Q: The target is a beta-lactamase-inhibitor-like PepSY-like domain-containing protein from Bacteroidota.

Target sequence: MKNKIILVGFFALSLLSCSKSDDDASSSGNITVIPASAVPATIMTTFNNNFPGASQVEWQRNGSNNSVGSDFNQNSQRHHAGFDDSGHQSSHSIICLEAPVPQVVLDAFRSNFPTDSVYEWKLRNDGTWRAHIMRGSIKYEATFSASGSLIKFERSK

Starting minibinder: QRRAELEQIRLMLENFVPEFSPEDIAALAELLERNDFEAYEALFKKVAEENGASPEILHEFRRMRGLNQFYAEQAAAAQ

Predicted complex (target, then binder):
Amino acid sequence: MKNKIILVGFFALSLLSCSKSDDDASSSGNITVIPASAVPATIMTTFNNNFPGASQVEWQRNGSNNSVGSDFNQNSQRHHAGFDDSGHQSSHSIICLEAPVPQVVLDAFRSNFPTDSVYEWKLRNDGTWRAHIMRGSIKYEATFSASGSLIKFERSK
Amino acid sequence: QRRAELEQIRLMLENFVPEFSPEDIAALAELLERNDFEAYEALFKKVAEENGASPEILHEFRRMRGLNQFYAEQAAAAQ
């Protein structure tokens, strides 16, 4: 069936030959805004417990792994929280522009990425700072410690 | 504080969609300054279409819309 390994492997080899424009980019770009009514009840319960009084809530689903994201206002800040398909919160960050970012992090960004520009920052719950960068319509993320050490650089998923 | 926040929004737009003309970026920033979010979204989509923006850009714009509105509203409240 479509489960024949040799046949799927042959198609996969063809797709690997075109991997620069492969399904990976397509899967990564499969995030859609969804209404609150489409959010699984377990995720909604976790969200309401963790972020009481949130407003201006926008829900997103990642079609590649069914994770759910929520962007919202709380305590005079814009937040992002991620949830896995089991209903557990997987991440939490404050979304901001450049002004609140520590200078040591901004300096480290410039030193490591002298030709890139940041359009959005996140302060993650673990105290790290994540820069969002656009290179030719492809989103990348760079994560820094609060002291300016580069932890990770990756294409956004 | 308000002026600094609006300059951050303009810089964010320039960094997000550097292929947009300076005129279009200025128009988008002015709409945010006036809290005209409906017109802001409509103009962004029109200019994005004219520039052949990818689905990834339009998705990221949609995700960022709340942040832009949040900053514009905070700037207005600080007067």

A: All structures and binding outcomes here are computed by a model rather than measured.

Q: Take glutamine in place of the binder's Ser54, tyrosine in place of Arg63 and histidine in place of Arg65. The serine, in a loop, grazes the target's Ser137, while the arginines, in helix 4, form salt bridges with its Glu120 and Glu58. What happens to engagement?

A: It is probably far weaker, and the starting design remains the parent. No reliable pose emerges. Removing both salt bridges may be costly, but the mutations cannot be judged separately.

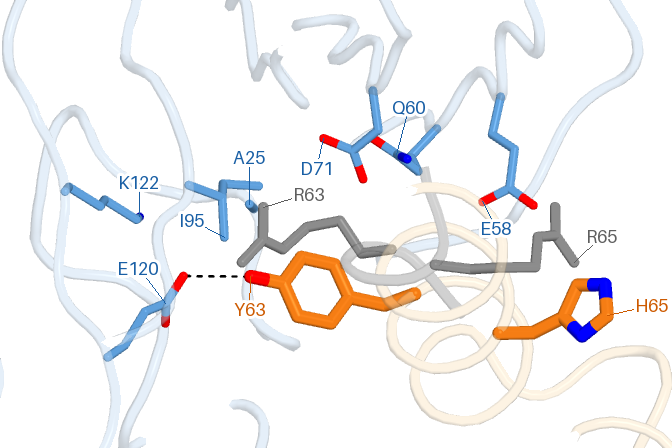
Tyrosine in place of Arg63 and histidine in place of Arg65 near the target's Glu58 and Glu120, with old side chains gray, new ones orange and target residues blue. The close-ups each come from a single predicted structure, whose polar contacts are dashed; the text follows the consensus of the predictions, so the two can differ.

Q: The binder's Phe16, in helix 1, rests against the target's Tyr119 and Met134. How would glutamate in place of Phe16 fare?

A: Likely far worse than the parent. The binder sits differently, and the glutamate finds no lasting contact. A charged group seems a poor match for this aromatic, greasy patch.

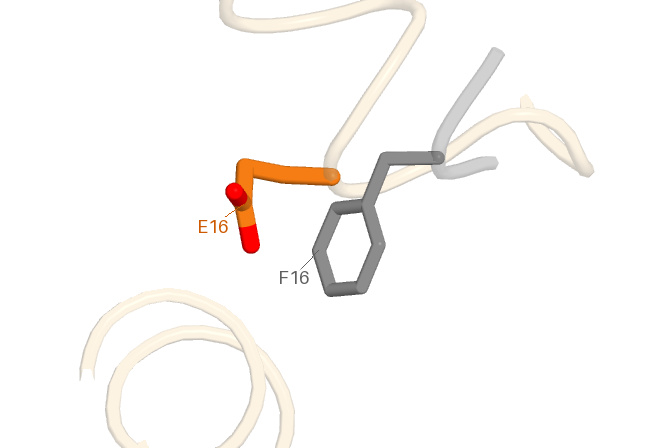
Glutamate in place of Phe16, with the old binder laid onto the new pose and no target residue close enough to draw.

Q: How does isoleucine in place of Tyr71 affect recognition? This helix 4 tyrosine lies against the target's Cys96 and Leu97 and hydrogen-bonds to the Leu97 backbone.

A: Predicted recognition suffers. Isoleucine keeps only the packing against Leu97, and the binder's Gln8 and Leu67 each lose a contact. The tyrosine's reach and hydroxyl probably both help.

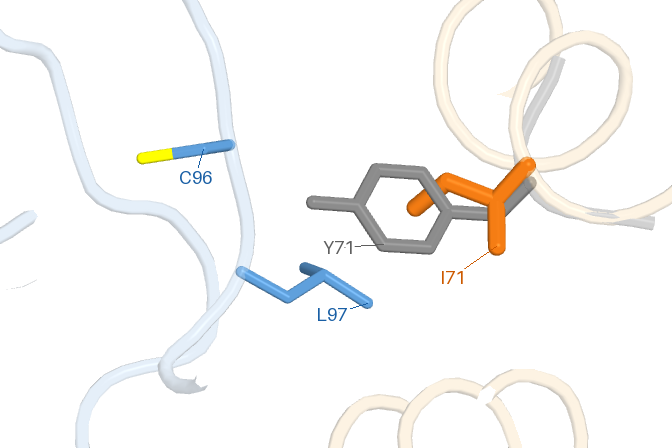
Isoleucine in place of Tyr71, with the target's Cys96 and Leu97.

Q: Should I order glutamine in place of Met12, leucine in place of Glu60 and histidine in place of Arg62? Met12, in helix 1, touches the target's Leu97 and Tyr119. In helix 4, Glu60 hydrogen-bonds to the target's Tyr119 and pairs with its Lys139, and Arg62 touches its Val33.

A: Predicted binding drops sharply, and the model cannot place the binder with confidence. Both nonpolar and polar contacts are disturbed, so the cause is unresolved.

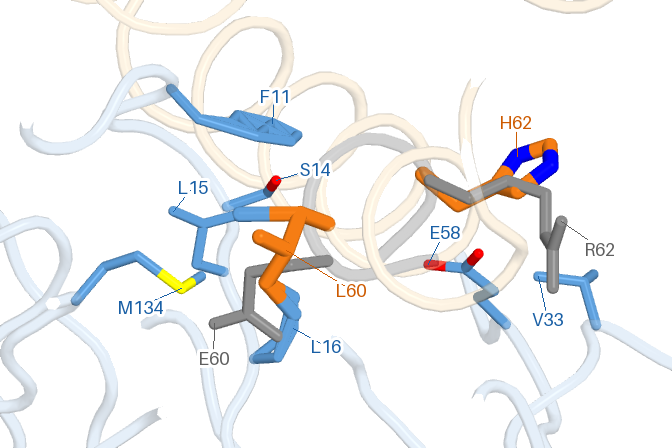
Leucine in place of Glu60 and histidine in place of Arg62, with target residues including Val33, Glu58 and Met134.

Q: What follows from leucine in place of Asn15? This helix 1 residue lies along the target's Ser117, Val118 and Tyr119, hydrogen-bonding to the Val118 backbone.

A: Probably much weaker engagement, with no dependable pose. Leucine is similar in size but cannot make that hydrogen bond, which suggests the amide matters.

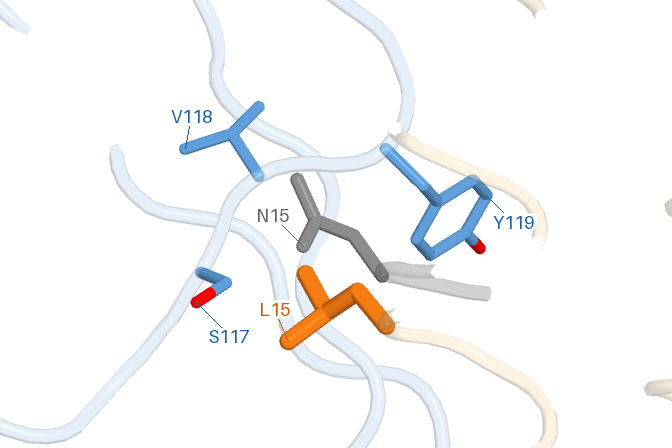
Leucine in place of Asn15, laid onto the parent's pose beside the target's Ser117, Val118 and Tyr119.

Q: Were the binder to carry aspartate in place of Arg63, how would it compare? The arginine pairs with the target's Glu120 but also sits near its positive Lys122 and Lys139.

A: Likely worse than the parent. The salt bridge goes, and aspartate only brushes the target's Gln60 and Asp71. With Asp71 and Glu120 nearby, this spot appears to prefer a long, positive side chain despite the lysines.

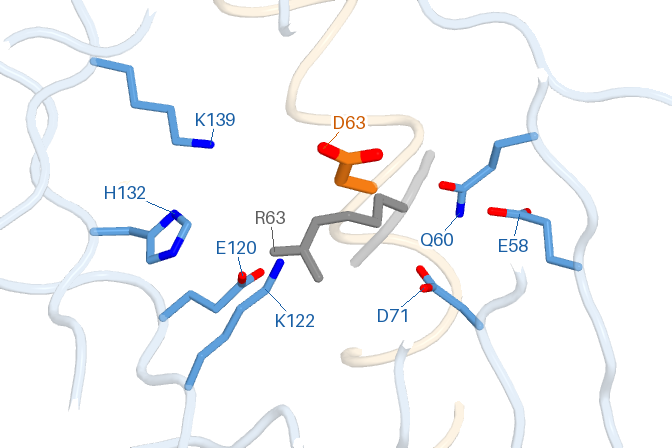
Aspartate in place of Arg63, with target residues including Gln60, Asp71, Glu120 and Lys122.

Q: Gln8, in the binder's helix 1, touches the target's Leu97 and Ala99 and hydrogen-bonds to the backbone of its Glu98 and Ala99. What does methionine in place of Gln8 do to recognition?

A: Recognition is expected to suffer. Methionine makes no steady contact. It has the length but lacks the amide, which presumably holds this side chain against the target's loop.

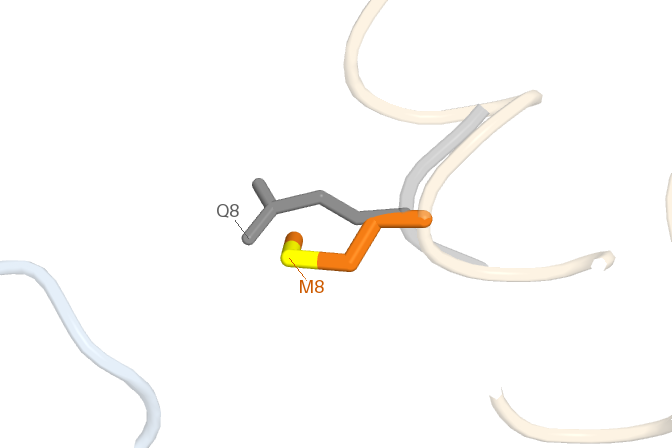
Methionine in place of Gln8, with the old binder laid onto the new pose and no target residue near enough to show.

Q: Is binding better or worse with alanine in place of Glu19, phenylalanine in place of Glu56 and glutamine in place of Arg62? The glutamates, in a loop and helix 4, only skim the target's Ser137, and the arginine touches its Val33.

A: Far worse, the model predicts. Alanine has no stable partner, glutamine keeps Val33, and phenylalanine settles against the target's Met134 and Lys139. The binder's Glu60, Leu67 and Tyr71 each lose a contact. The ring may crowd Glu60, though no single mutation can be blamed.

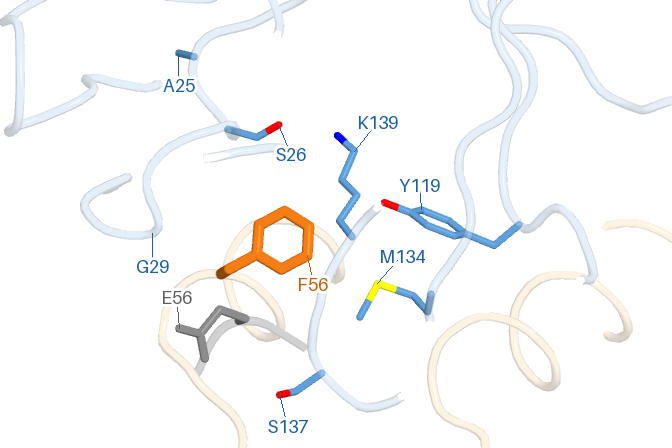
Phenylalanine in place of Glu56, with target residues including Met134, Ser137 and Lys139.

Q: Predict engagement with valine in place of Leu11, tryptophan in place of Phe16 and leucine in place of Phe70. Leu11, in helix 1, has no regular partner. Phe16 meets the target's Tyr119 and Met134, while Phe70, in helix 4, nestles against its Asn73, Ser76, Gln77 and Arg78.

A: Probably much weaker, without a trustworthy pose. All the side chains stay hydrophobic, so shape may matter at one or both phenylalanine sites.

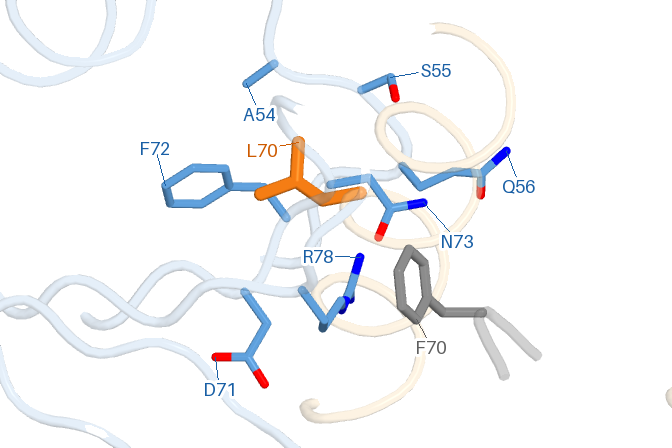
Leucine in place of Phe70, laid onto the parent's pose near the target's Asp71, Asn73 and Arg78.

Q: How would tyrosine in place of Glu60, histidine in place of Arg63 and phenylalanine in place of Leu67 fare? The first two form salt bridges with the target's Lys139 and Glu120, and Leu67, also in helix 4, contacts its Arg78, Ile95 and Glu120.

A: Likely far worse than the parent. Tyrosine touches the target's Tyr119, histidine hydrogen-bonds to its Glu120, and phenylalanine spreads across its Ile95, Cys96, Leu97 and Glu120. But the pose shifts, and the binder's Gln8 and Asn15 each lose a backbone hydrogen bond. Together, the rings may push helix 1 out of position.

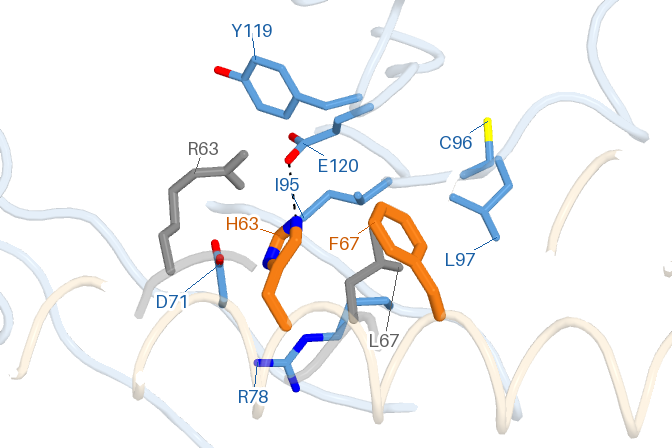
Phenylalanine in place of Leu67 and histidine in place of Arg63, with target residues including Ile95, Leu97 and Glu120.

Q: How is recognition affected by histidine in place of Glu60 alone? Besides bonding with the target's Tyr119 and Lys139, the glutamate touches its Met134 and lies close to its negative Glu120.

A: Predicted recognition improves, and this variant becomes the parent. Histidine rests on Tyr119 in a shifted pose. The binder's Glu5 now reaches the target's Leu97, and its Arg63 hydrogen-bonds to the target's His80, while its Ile57 loses contacts. Relieving repulsion from Glu120 may outweigh the lost salt bridge. Leucine and tyrosine also remove that charge, but their accompanying mutations could have masked any benefit.

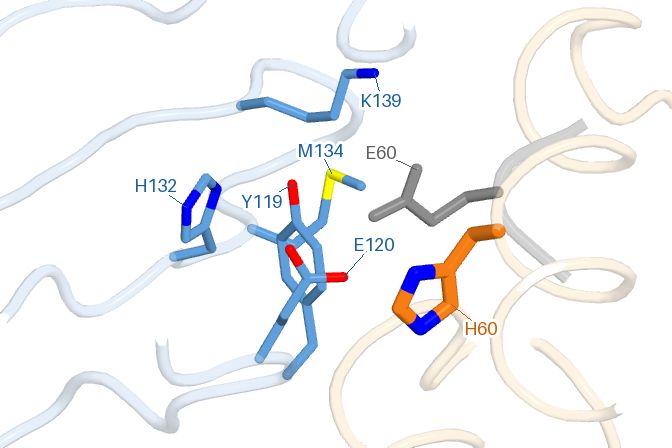
Histidine in place of Glu60, with target residues including Tyr119, Glu120 and Lys139.

Q: Should I order proline in place of Glu5, glutamine in place of Arg62 and tyrosine in place of Phe70? They currently touch the target's Leu97, its Val33 and its surface around Asn73 and Arg78, respectively.

A: Binding is predicted to fall steeply, with no convincing pose. Proline could disturb helix 1, or the added hydroxyl could fit poorly, but neither effect is isolated.

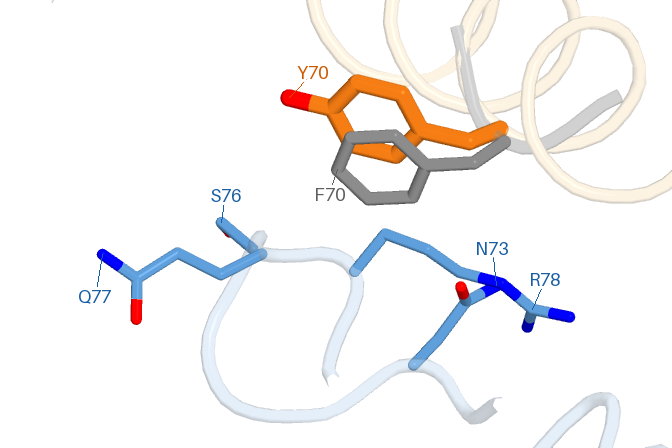
Tyrosine in place of Phe70, laid onto the parent's pose beside the target's Asn73, Ser76, Gln77 and Arg78.

Q: What is the consequence of asparagine in place of Gln8? In this parent, the glutamine touches the target's Leu97 and hydrogen-bonds to its Glu98 backbone.

A: Probably far weaker engagement. Asparagine holds no lasting contact, the binder's Glu5 and Met12 leave Leu97, and its Asn15 switches its hydrogen bond from the target's Val118 to Ser117. The amide, one carbon closer to the helix, seems unable to reach.

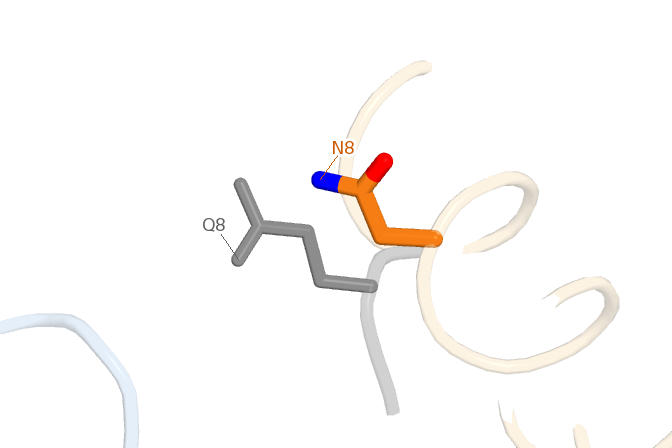
Asparagine in place of Gln8, with the old binder laid onto the new pose and no target residue within drawing range.

Q: How would isoleucine in place of Leu11, isoleucine in place of Met64 and arginine in place of Gly66 compare? Leu11 has no steady contact, while Met64 and Gly66, in helix 4, just graze the target's Glu120 and Arg78.

A: Likely better than the parent, so all three are carried forward. Neither isoleucine engages the target consistently, and the binder's Met12 loses its contacts. Arginine hydrogen-bonds to the target's Gln56 and forms a salt bridge with its Glu58, despite the nearby positive Arg78. Those bonds, or replacing a flexible glycine within a helix, could help, but credit belongs to the set.

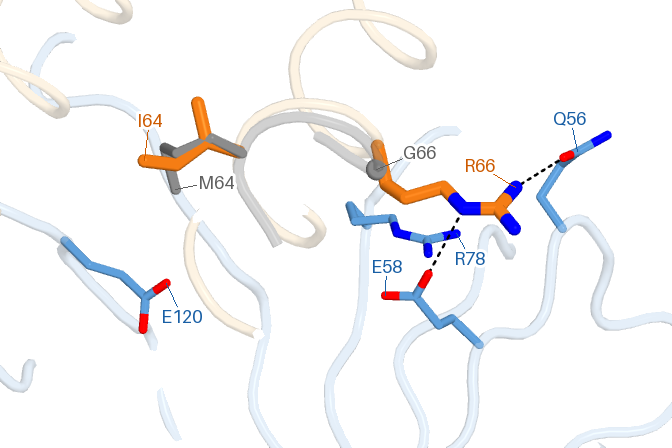
Arginine in place of Gly66 and isoleucine in place of Met64, with the target's Gln56, Glu58, Arg78 and Glu120.

Q: The binder's Glu56 now lies against the target's Gly29. How does aspartate in place of Glu56 affect recognition?

A: Recognition suffers in the prediction. Aspartate keeps Gly29 and gains a salt bridge with the target's Lys139, but the pose shifts and the binder's Asn15 lets go of the target's Val118 and Tyr119. The new pairing apparently fails to repay that loss.

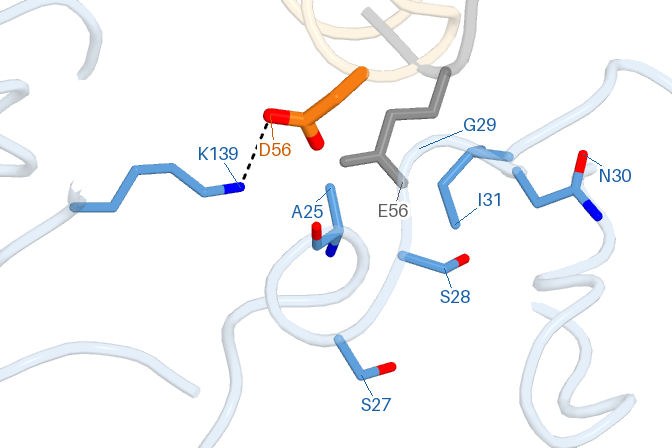
Aspartate in place of Glu56, with target residues including Gly29, Asn30 and Lys139.

Q: On this parent, where Gln8 still contacts the target's Leu97 and Glu98 backbone, is binding better or worse with asparagine in place of Gln8?

A: Predicted binding is far worse. Asparagine only skims Glu98, the pose moves, and the binder's Asn15 again loses its bond to the target's Val118. Length appears to matter on both parents.

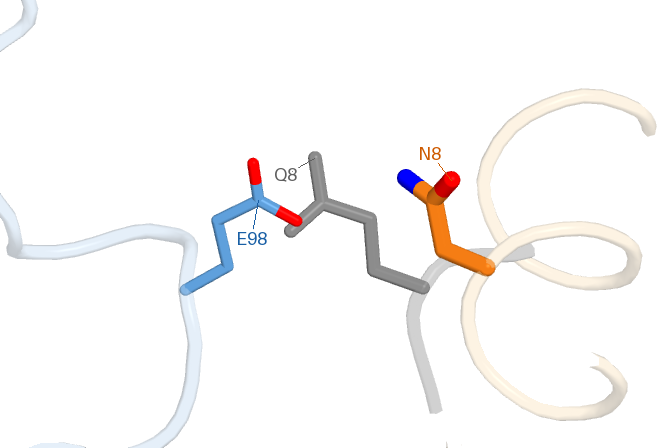
Asparagine in place of Gln8, with the old binder laid onto the new pose beside the target's Glu98.

Q: Which design is best overall?

A: The one combining histidine in place of Glu60, isoleucine in place of Leu11 and of Met64, and arginine in place of Gly66. It is predicted to bind far better than the start, with a confidently modelled interface.

Its sequence: QRRAELEQIRIMLENFVPEFSPEDIAALAELLERNDFEAYEALFKKVAEENGASPEILHHFRRIRRLNQFYAEQAAAAQ

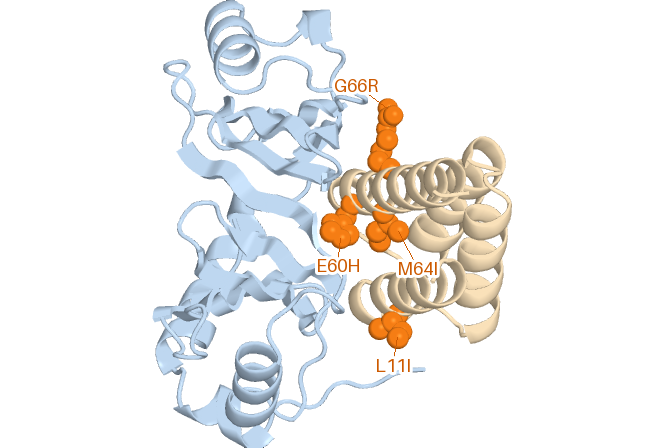
The final complex, with the target pale blue, the binder pale orange and side chains that differ from the start as orange spheres.

Q: What does this target want from a binder?

A: In helix 1, the predictions favor amides that reach the target's backbone: Gln8 for its Glu98 and Asn15 for its Val118. They also favor Phe16 against its Tyr119 and Met134.

In helix 4, they favor His60 beside the target's Tyr119 and Glu120, Arg63 between its Asp71 and Glu120, and Tyr71 on its Leu97. The best design also has Arg66 facing the target's Glu58, Leu67 on its Ile95 and Phe70 against its Asn73 and Arg78, though these positions never change alone.

The predictions argue against shortening Gln8, making position 8 or 15 nonpolar, placing acids at 16, 60 or 63, and gaining a local contact at the cost of helix 1's backbone hydrogen bonds.